The target is an antibiotic biosynthesis monooxygenase from Hyphomicrobiales.

Target sequence: MSAAKIYLDGYLDIPPDRREDVLSALPKHVELTLAEPGCLKFEVVESTEIAGRLLVSEIFVDQAAFEAHQTRNRASDWFRITAGIERHFEVREG

Starting nanobody, numbered sequentially along the chain: EVQLVESGGGLVQPGRSLTLSCAASGFSVSTWAIGWYRQAPGKQRELVAAIYRDVILYADSVKGRFTISRDNAKNSIYLQMNSLRPEDTALYYCAARDPLVRVATLYWGQGTQVTVSS

The predicted pose of the binder on its target:
């Protein structure tokens, strides 16, 4: 039985006073995530429409890969640097 | 054709060491995201260690005991497992994906069994 892929799409809004720290941490966060073989897509780009908004699109091979990513992320510098920043994510099975 | 072939598993006593190998073909280990997963009976598959460019990841449960490495000339990766514990018993898989495609496919090896028991 094949497992369904996990899709995450959404955005987060970076307060102006946190922008430099968050954008400085982003390349490492992307690199760490792309090192996870179960991460099939990981895109984080600045919105051209809304200042401070990062648009996020992710695909994981299955639920276990997604859960492993969430576990690693919670222990990461990215999680600490982005603490308190509101996330607007939707997760679905594909 | 992408292939991943694991070897080096076996039965060992607690506290001993093993080295797992994964020979890759059809891509370069220097450019893809590649690593080790394991699955114990009745449990979900979990990432153990991965390497991509200059980034290395480890699961918390293996940090300080396991070391992943890459040999570009042999197009292989290795997992050095020290201080093995019974809870490290699992089927260990090599897995890899192309980081340059927008939506990747994950390729798996067949796995090599590691059993840690008295």

Every structure and binding outcome here comes from computation, not experiment.

## Trial 1: L57D

The first mutation is L to D at position 57 in CDR2, where leucine rests against target L32, A35 and R72. Swap in aspartate and the nanobody ends up a much weaker predicted binder, so the starting design remains the current lead. The variant cannot be placed reliably on the target. A likely cause is that a charge replaces a largely nonpolar contact.

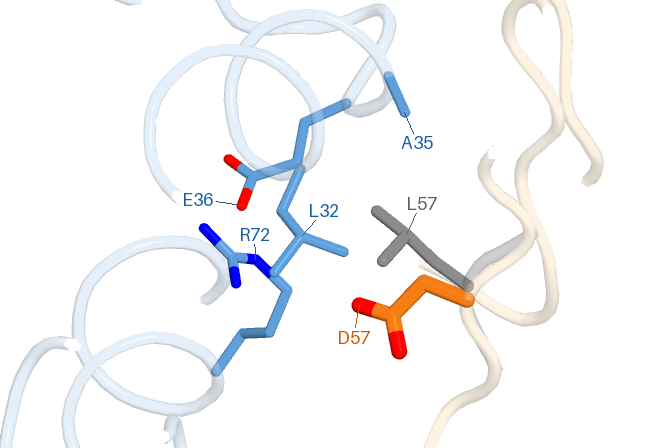
L57D laid onto the earlier pose, with the old side chain gray, the new one orange, and target L32, A35, E36 and R72 blue. Only one of the repeated predictions is pictured each time, with dashes for its possible hydrogen bonds; only those that persist from model to model count as bonds in the text.

## Trial 2: L100S

Binder L100, in CDR3, has no lasting contact with the target. With L to S at position 100, predicted binding improves, and this becomes the current lead. Serine finds no partner either, so contacts don't explain the gain.

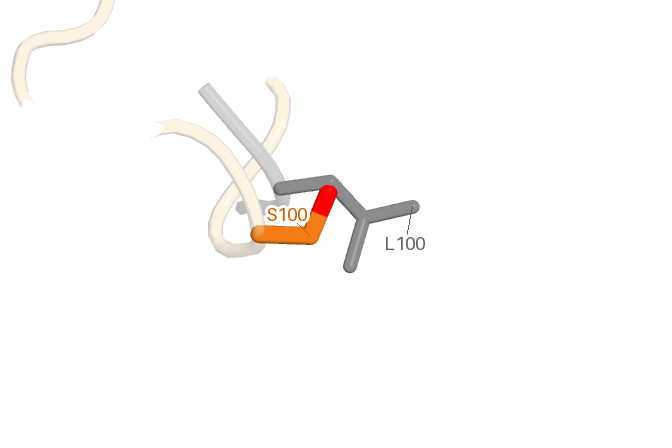
L100S, with no target residue close enough to draw.

## Trial 3: D54E

In CDR2, D54 makes no consistent target contact. Introducing D to E at position 54 is predicted to leave binding intact, and the current lead keeps aspartate. Glutamate carries the same charge farther out but still engages nothing.

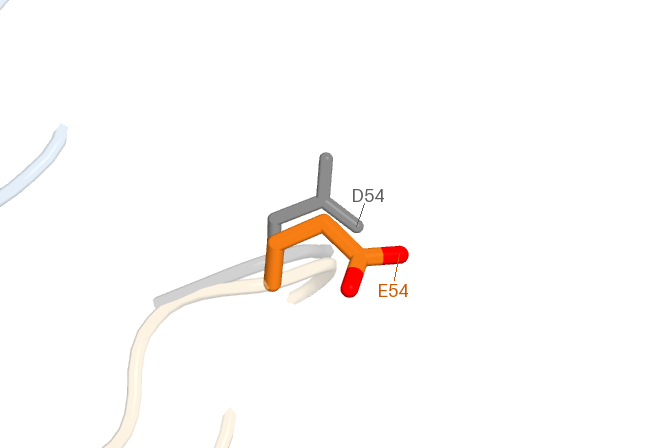
D54E, with no target residue near enough to show.

## Trial 4: I34T

Consider I to T at position 34 in CDR1, where isoleucine just grazes target P37. Modelled binding hardly moves, so the mutation is dropped. Threonine keeps the same marginal touch, while binder R102 loses its packing against target E43 at no evident cost.

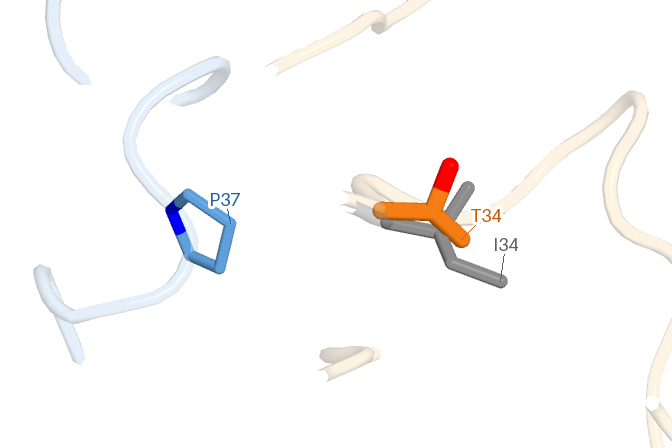
I34T beside target P37.

## Trial 5: P99A

Next is P to A at position 99 in CDR3, where proline brushes target L34. Swap in alanine and the design ends up a stronger predicted binder, becoming the current lead. Alanine has no steady partner here, so the gain may come from freeing the loop backbone from proline's ring.

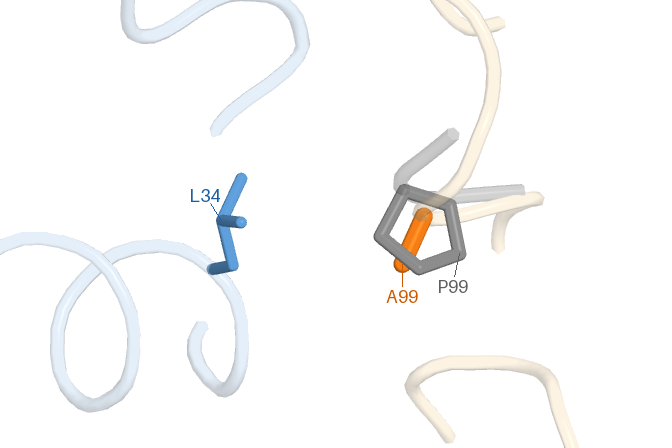
P99A beside target L34.

## Trial 6: R97K

R97 in CDR3 hydrogen-bonds to the backbone of target L34, E36, P37 and C39, and lies against L34, P37, C39 and L40. With R to K at position 97, computed binding improves, and the mutation joins the current lead.

Lysine keeps the hydrogen bonds to target L34, E36 and C39 but packs only against P37. Its compact ammonium group may suit this cluster of backbone carbonyls better than arginine's broad, flat guanidinium, even with fewer contacts.

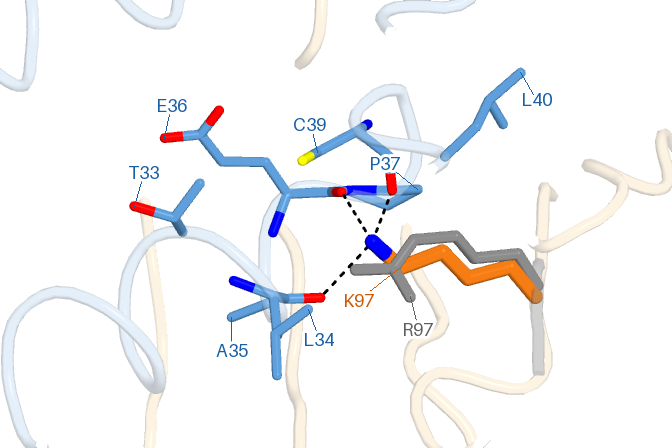
R97K among target T33, L34, A35, E36, P37, C39 and L40.

## Trial 7: T105E

T105 in CDR3 has no regular partner on the target. Introducing T to E at position 105 leaves expected binding about level, so threonine stays. Glutamate skims target L40, binder R53 gains a salt bridge to target E31, and binder R102 loses its packing against target E43. A new salt bridge need not bring a net gain.

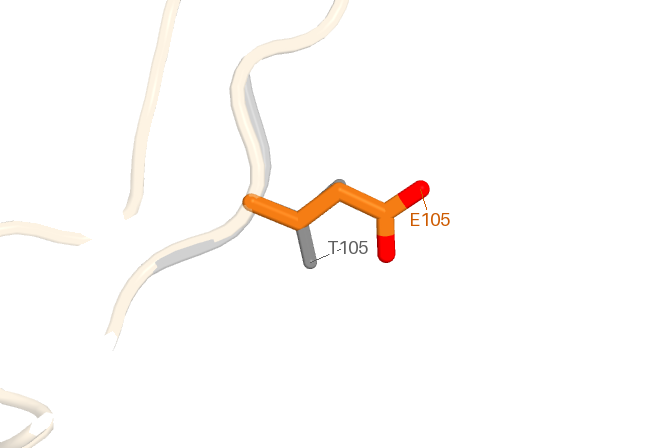
T105E, with no target residue within drawing distance.

## Trial 8: A99W

Consider A to W at position 99, where the current lead's alanine lightly touches target L34. Predicted binding worsens sharply, and alanine stays.

Tryptophan hydrogen-bonds to the backbone of target L34 and presses against L34, C39, L40 and K41, while binder V103 picks up target I59. However, binder A33 and V55 both lose target A35, and binder R102 stops packing against target E43. The bulky ring probably wins its own contacts by prying other parts of the interface loose.

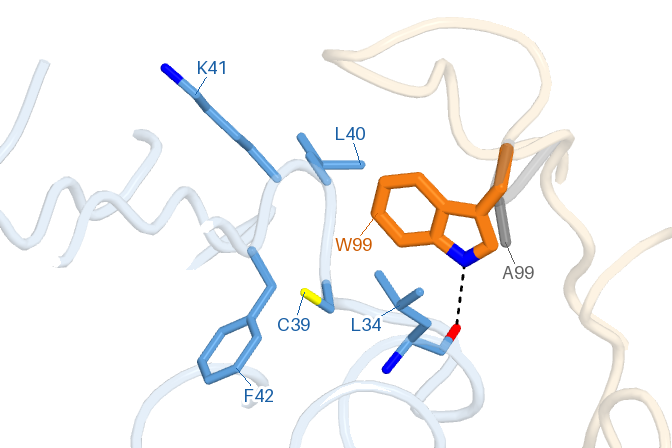
A99W with target L34, C39, L40, K41 and F42.

## Trial 9: Y52I

This mutation is Y to I at position 52 in CDR2, where tyrosine covers target L34 and A35. Swap in isoleucine and the modelled binder ends up far weaker, so the current lead is unchanged. Isoleucine reaches only target A35, and binder V55 loses its contact with that residue. A shorter, branched side chain apparently cannot span this stretch of helix as the ring does.

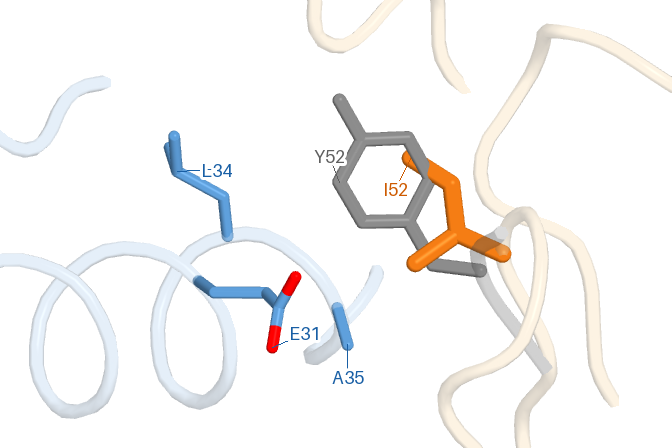
Y52I facing target E31, L34 and A35.

## Trial 10: S100G

Back in CDR3, S100 forms no persistent target contact. With S to G at position 100, predicted binding holds, and serine is retained. Glycine doesn't engage the target either, which suggests that the earlier gain came from removing leucine rather than adding a hydroxyl.

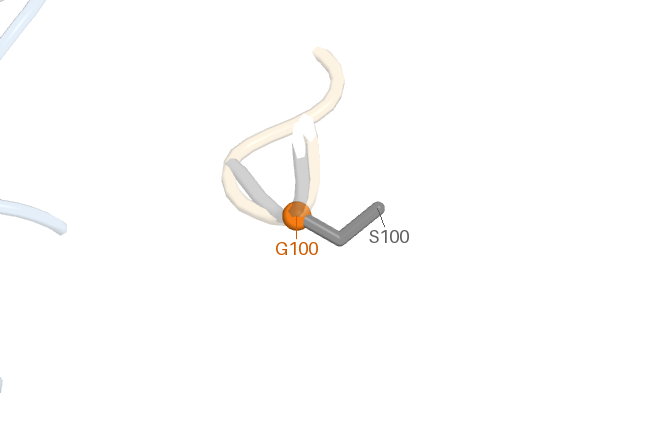
S100G, with no target residue close enough to appear.

## Trial 11: R102D

R102 in CDR3 leans on target E43 and forms a salt bridge with it, but also sits near the positive target K41. Introducing R to D at position 102 leaves computed binding much the same, so arginine stays. Aspartate pairs with K41 and now faces a like charge in E43, while binder V103 gains target I59. The reversal seems to trade one attraction and repulsion for another.

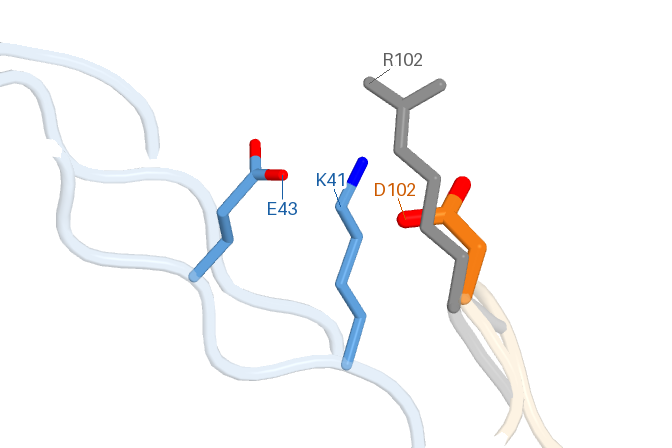
R102D beside target K41 and E43.

## Trial 12: R102K

Consider R to K at position 102, again replacing the arginine paired with target E43. Predicted binding is essentially unaffected, and the current lead stands. Lysine loses the salt bridge and lies against target K41 despite their shared charge, and binder V103 again meets target I59. The bridge appears dispensable.

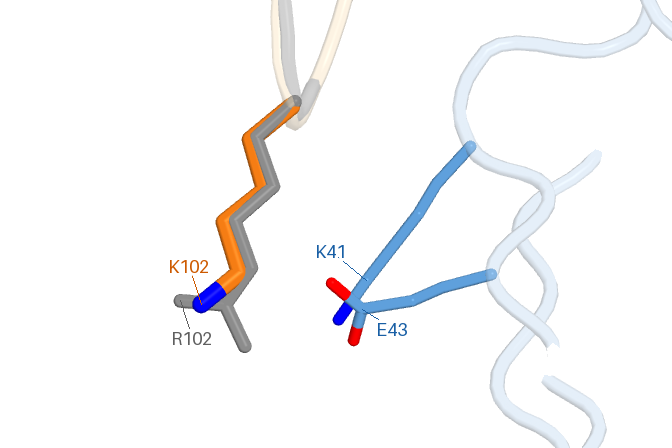
R102K beside target K41 and E43.

## Trial 13: D54R

Here the mutation is D to R at position 54, where the current lead's aspartate sits near the negative target E31. Swap in arginine and the design is expected to bind about as well as before, so aspartate stays. The like-charge pairing disappears, but arginine forms no salt bridge in its place, and binder L57 loses contact with target R72.

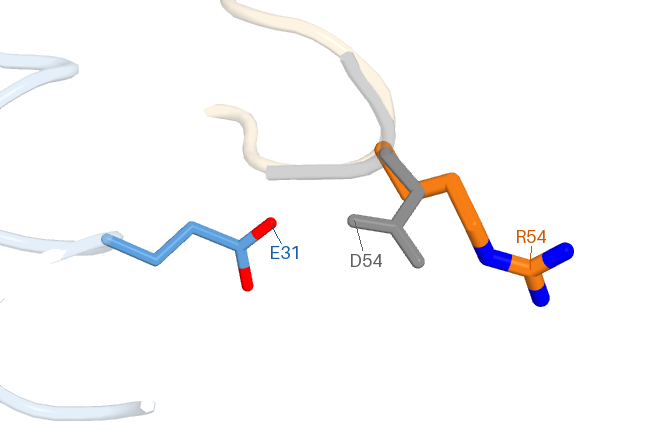
D54R near target E31.

## Trial 14: A33I

Binder A33, in CDR1, nestles against target A35. With A to I at position 33, modelled binding worsens greatly, and the mutation is discarded. Isoleucine touches target A35 and P37, but binder Y52 loses target L34 and binder A104 no longer packs against target L40. Extra bulk at this close approach probably holds the surfaces apart.

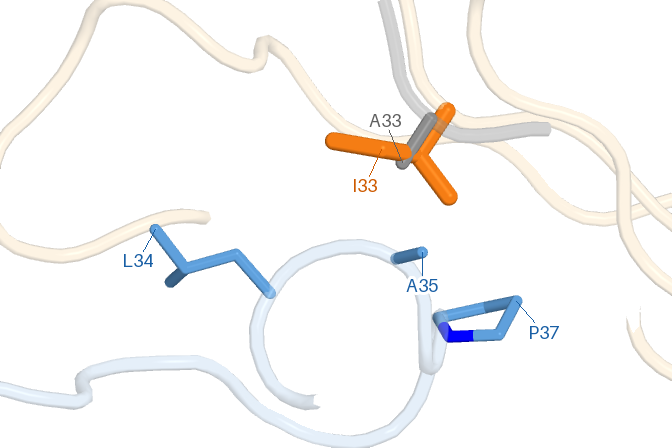
A33I against target L34, A35 and P37.

## Trial 15: A99D

Binder A99 has only a glancing contact with target L34. Introducing A to D at position 99 lowers predicted binding, so alanine is kept. Aspartate touches L34 just as faintly, binder V103 gains target I59, and binder R102 loses its packing against target E43. These shifts don't clearly explain the drop, though a charge beside leucine may be poorly solvated.

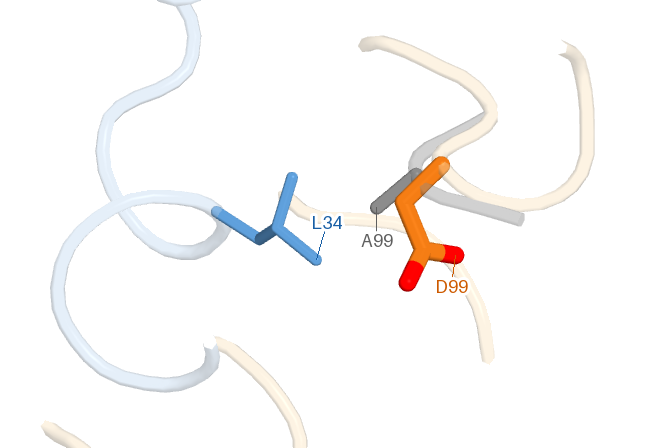
A99D beside target L34.

## Trial 16: D54N

Consider D to N at position 54, which neutralizes the CDR2 aspartate near target E31. Computed binding stays about where it was, and the current lead is retained. Asparagine settles on no target residue, and the repulsion it removes was probably minor.

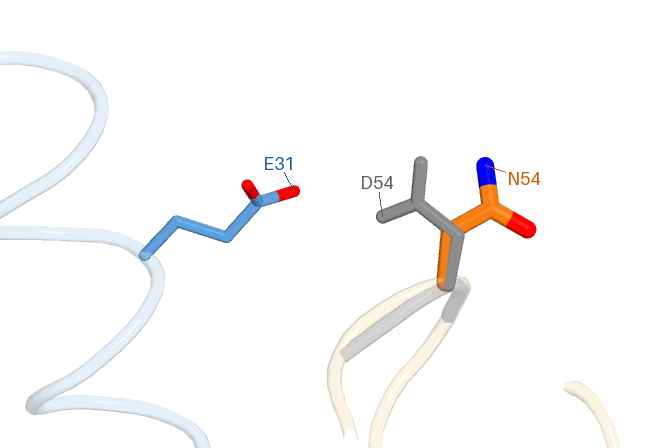
D54N near target E31.

## What the predictions favor

The best design is the one from trial 6, carrying R97K, P99A and L100S. It is predicted to bind far better than the start, with a confidently modelled interface.

Final sequence: EVQLVESGGGLVQPGRSLTLSCAASGFSVSTWAIGWYRQAPGKQRELVAAIYRDVILYADSVKGRFTISRDNAKNSIYLQMNSLRPEDTALYYCAAKDASVRVATLYWGQGTQVTVSS

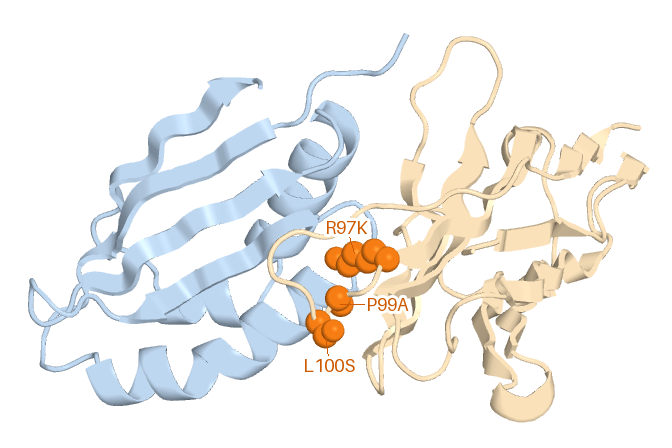
The final complex, with the target pale blue, the binder pale orange and the side chains that differ from the start as orange spheres.

The modelled interface centers on the target helix ending at L34 and A35 and the loop through P37. On the helix, the predictions favor an aromatic ring at binder position 52, a nonpolar side chain at 57 and a small one at 33, with V55 alongside. Binder Y37, L47, A50 and L106 surround target P37, while binder Y37 and A104 hydrogen-bond to the backbone of target G38 and L40, respectively. These residues and V55 are not varied, so their preferences are untested.

In CDR3, the predictions favor lysine at 97 to meet the target's backbone carbonyls, alanine at 99, and serine or glycine at 100. Binder positions 34, 54, 102 and 105 tolerate the substitutions tried, and adjusting charges near target E31, K41 and E43 brings no clear predicted benefit.

The predictions argue against aspartate at binder positions 57 or 99, against trading the Y52 ring for isoleucine, and against bulk at 33 or 99, where added local contacts come with losses elsewhere in the interface.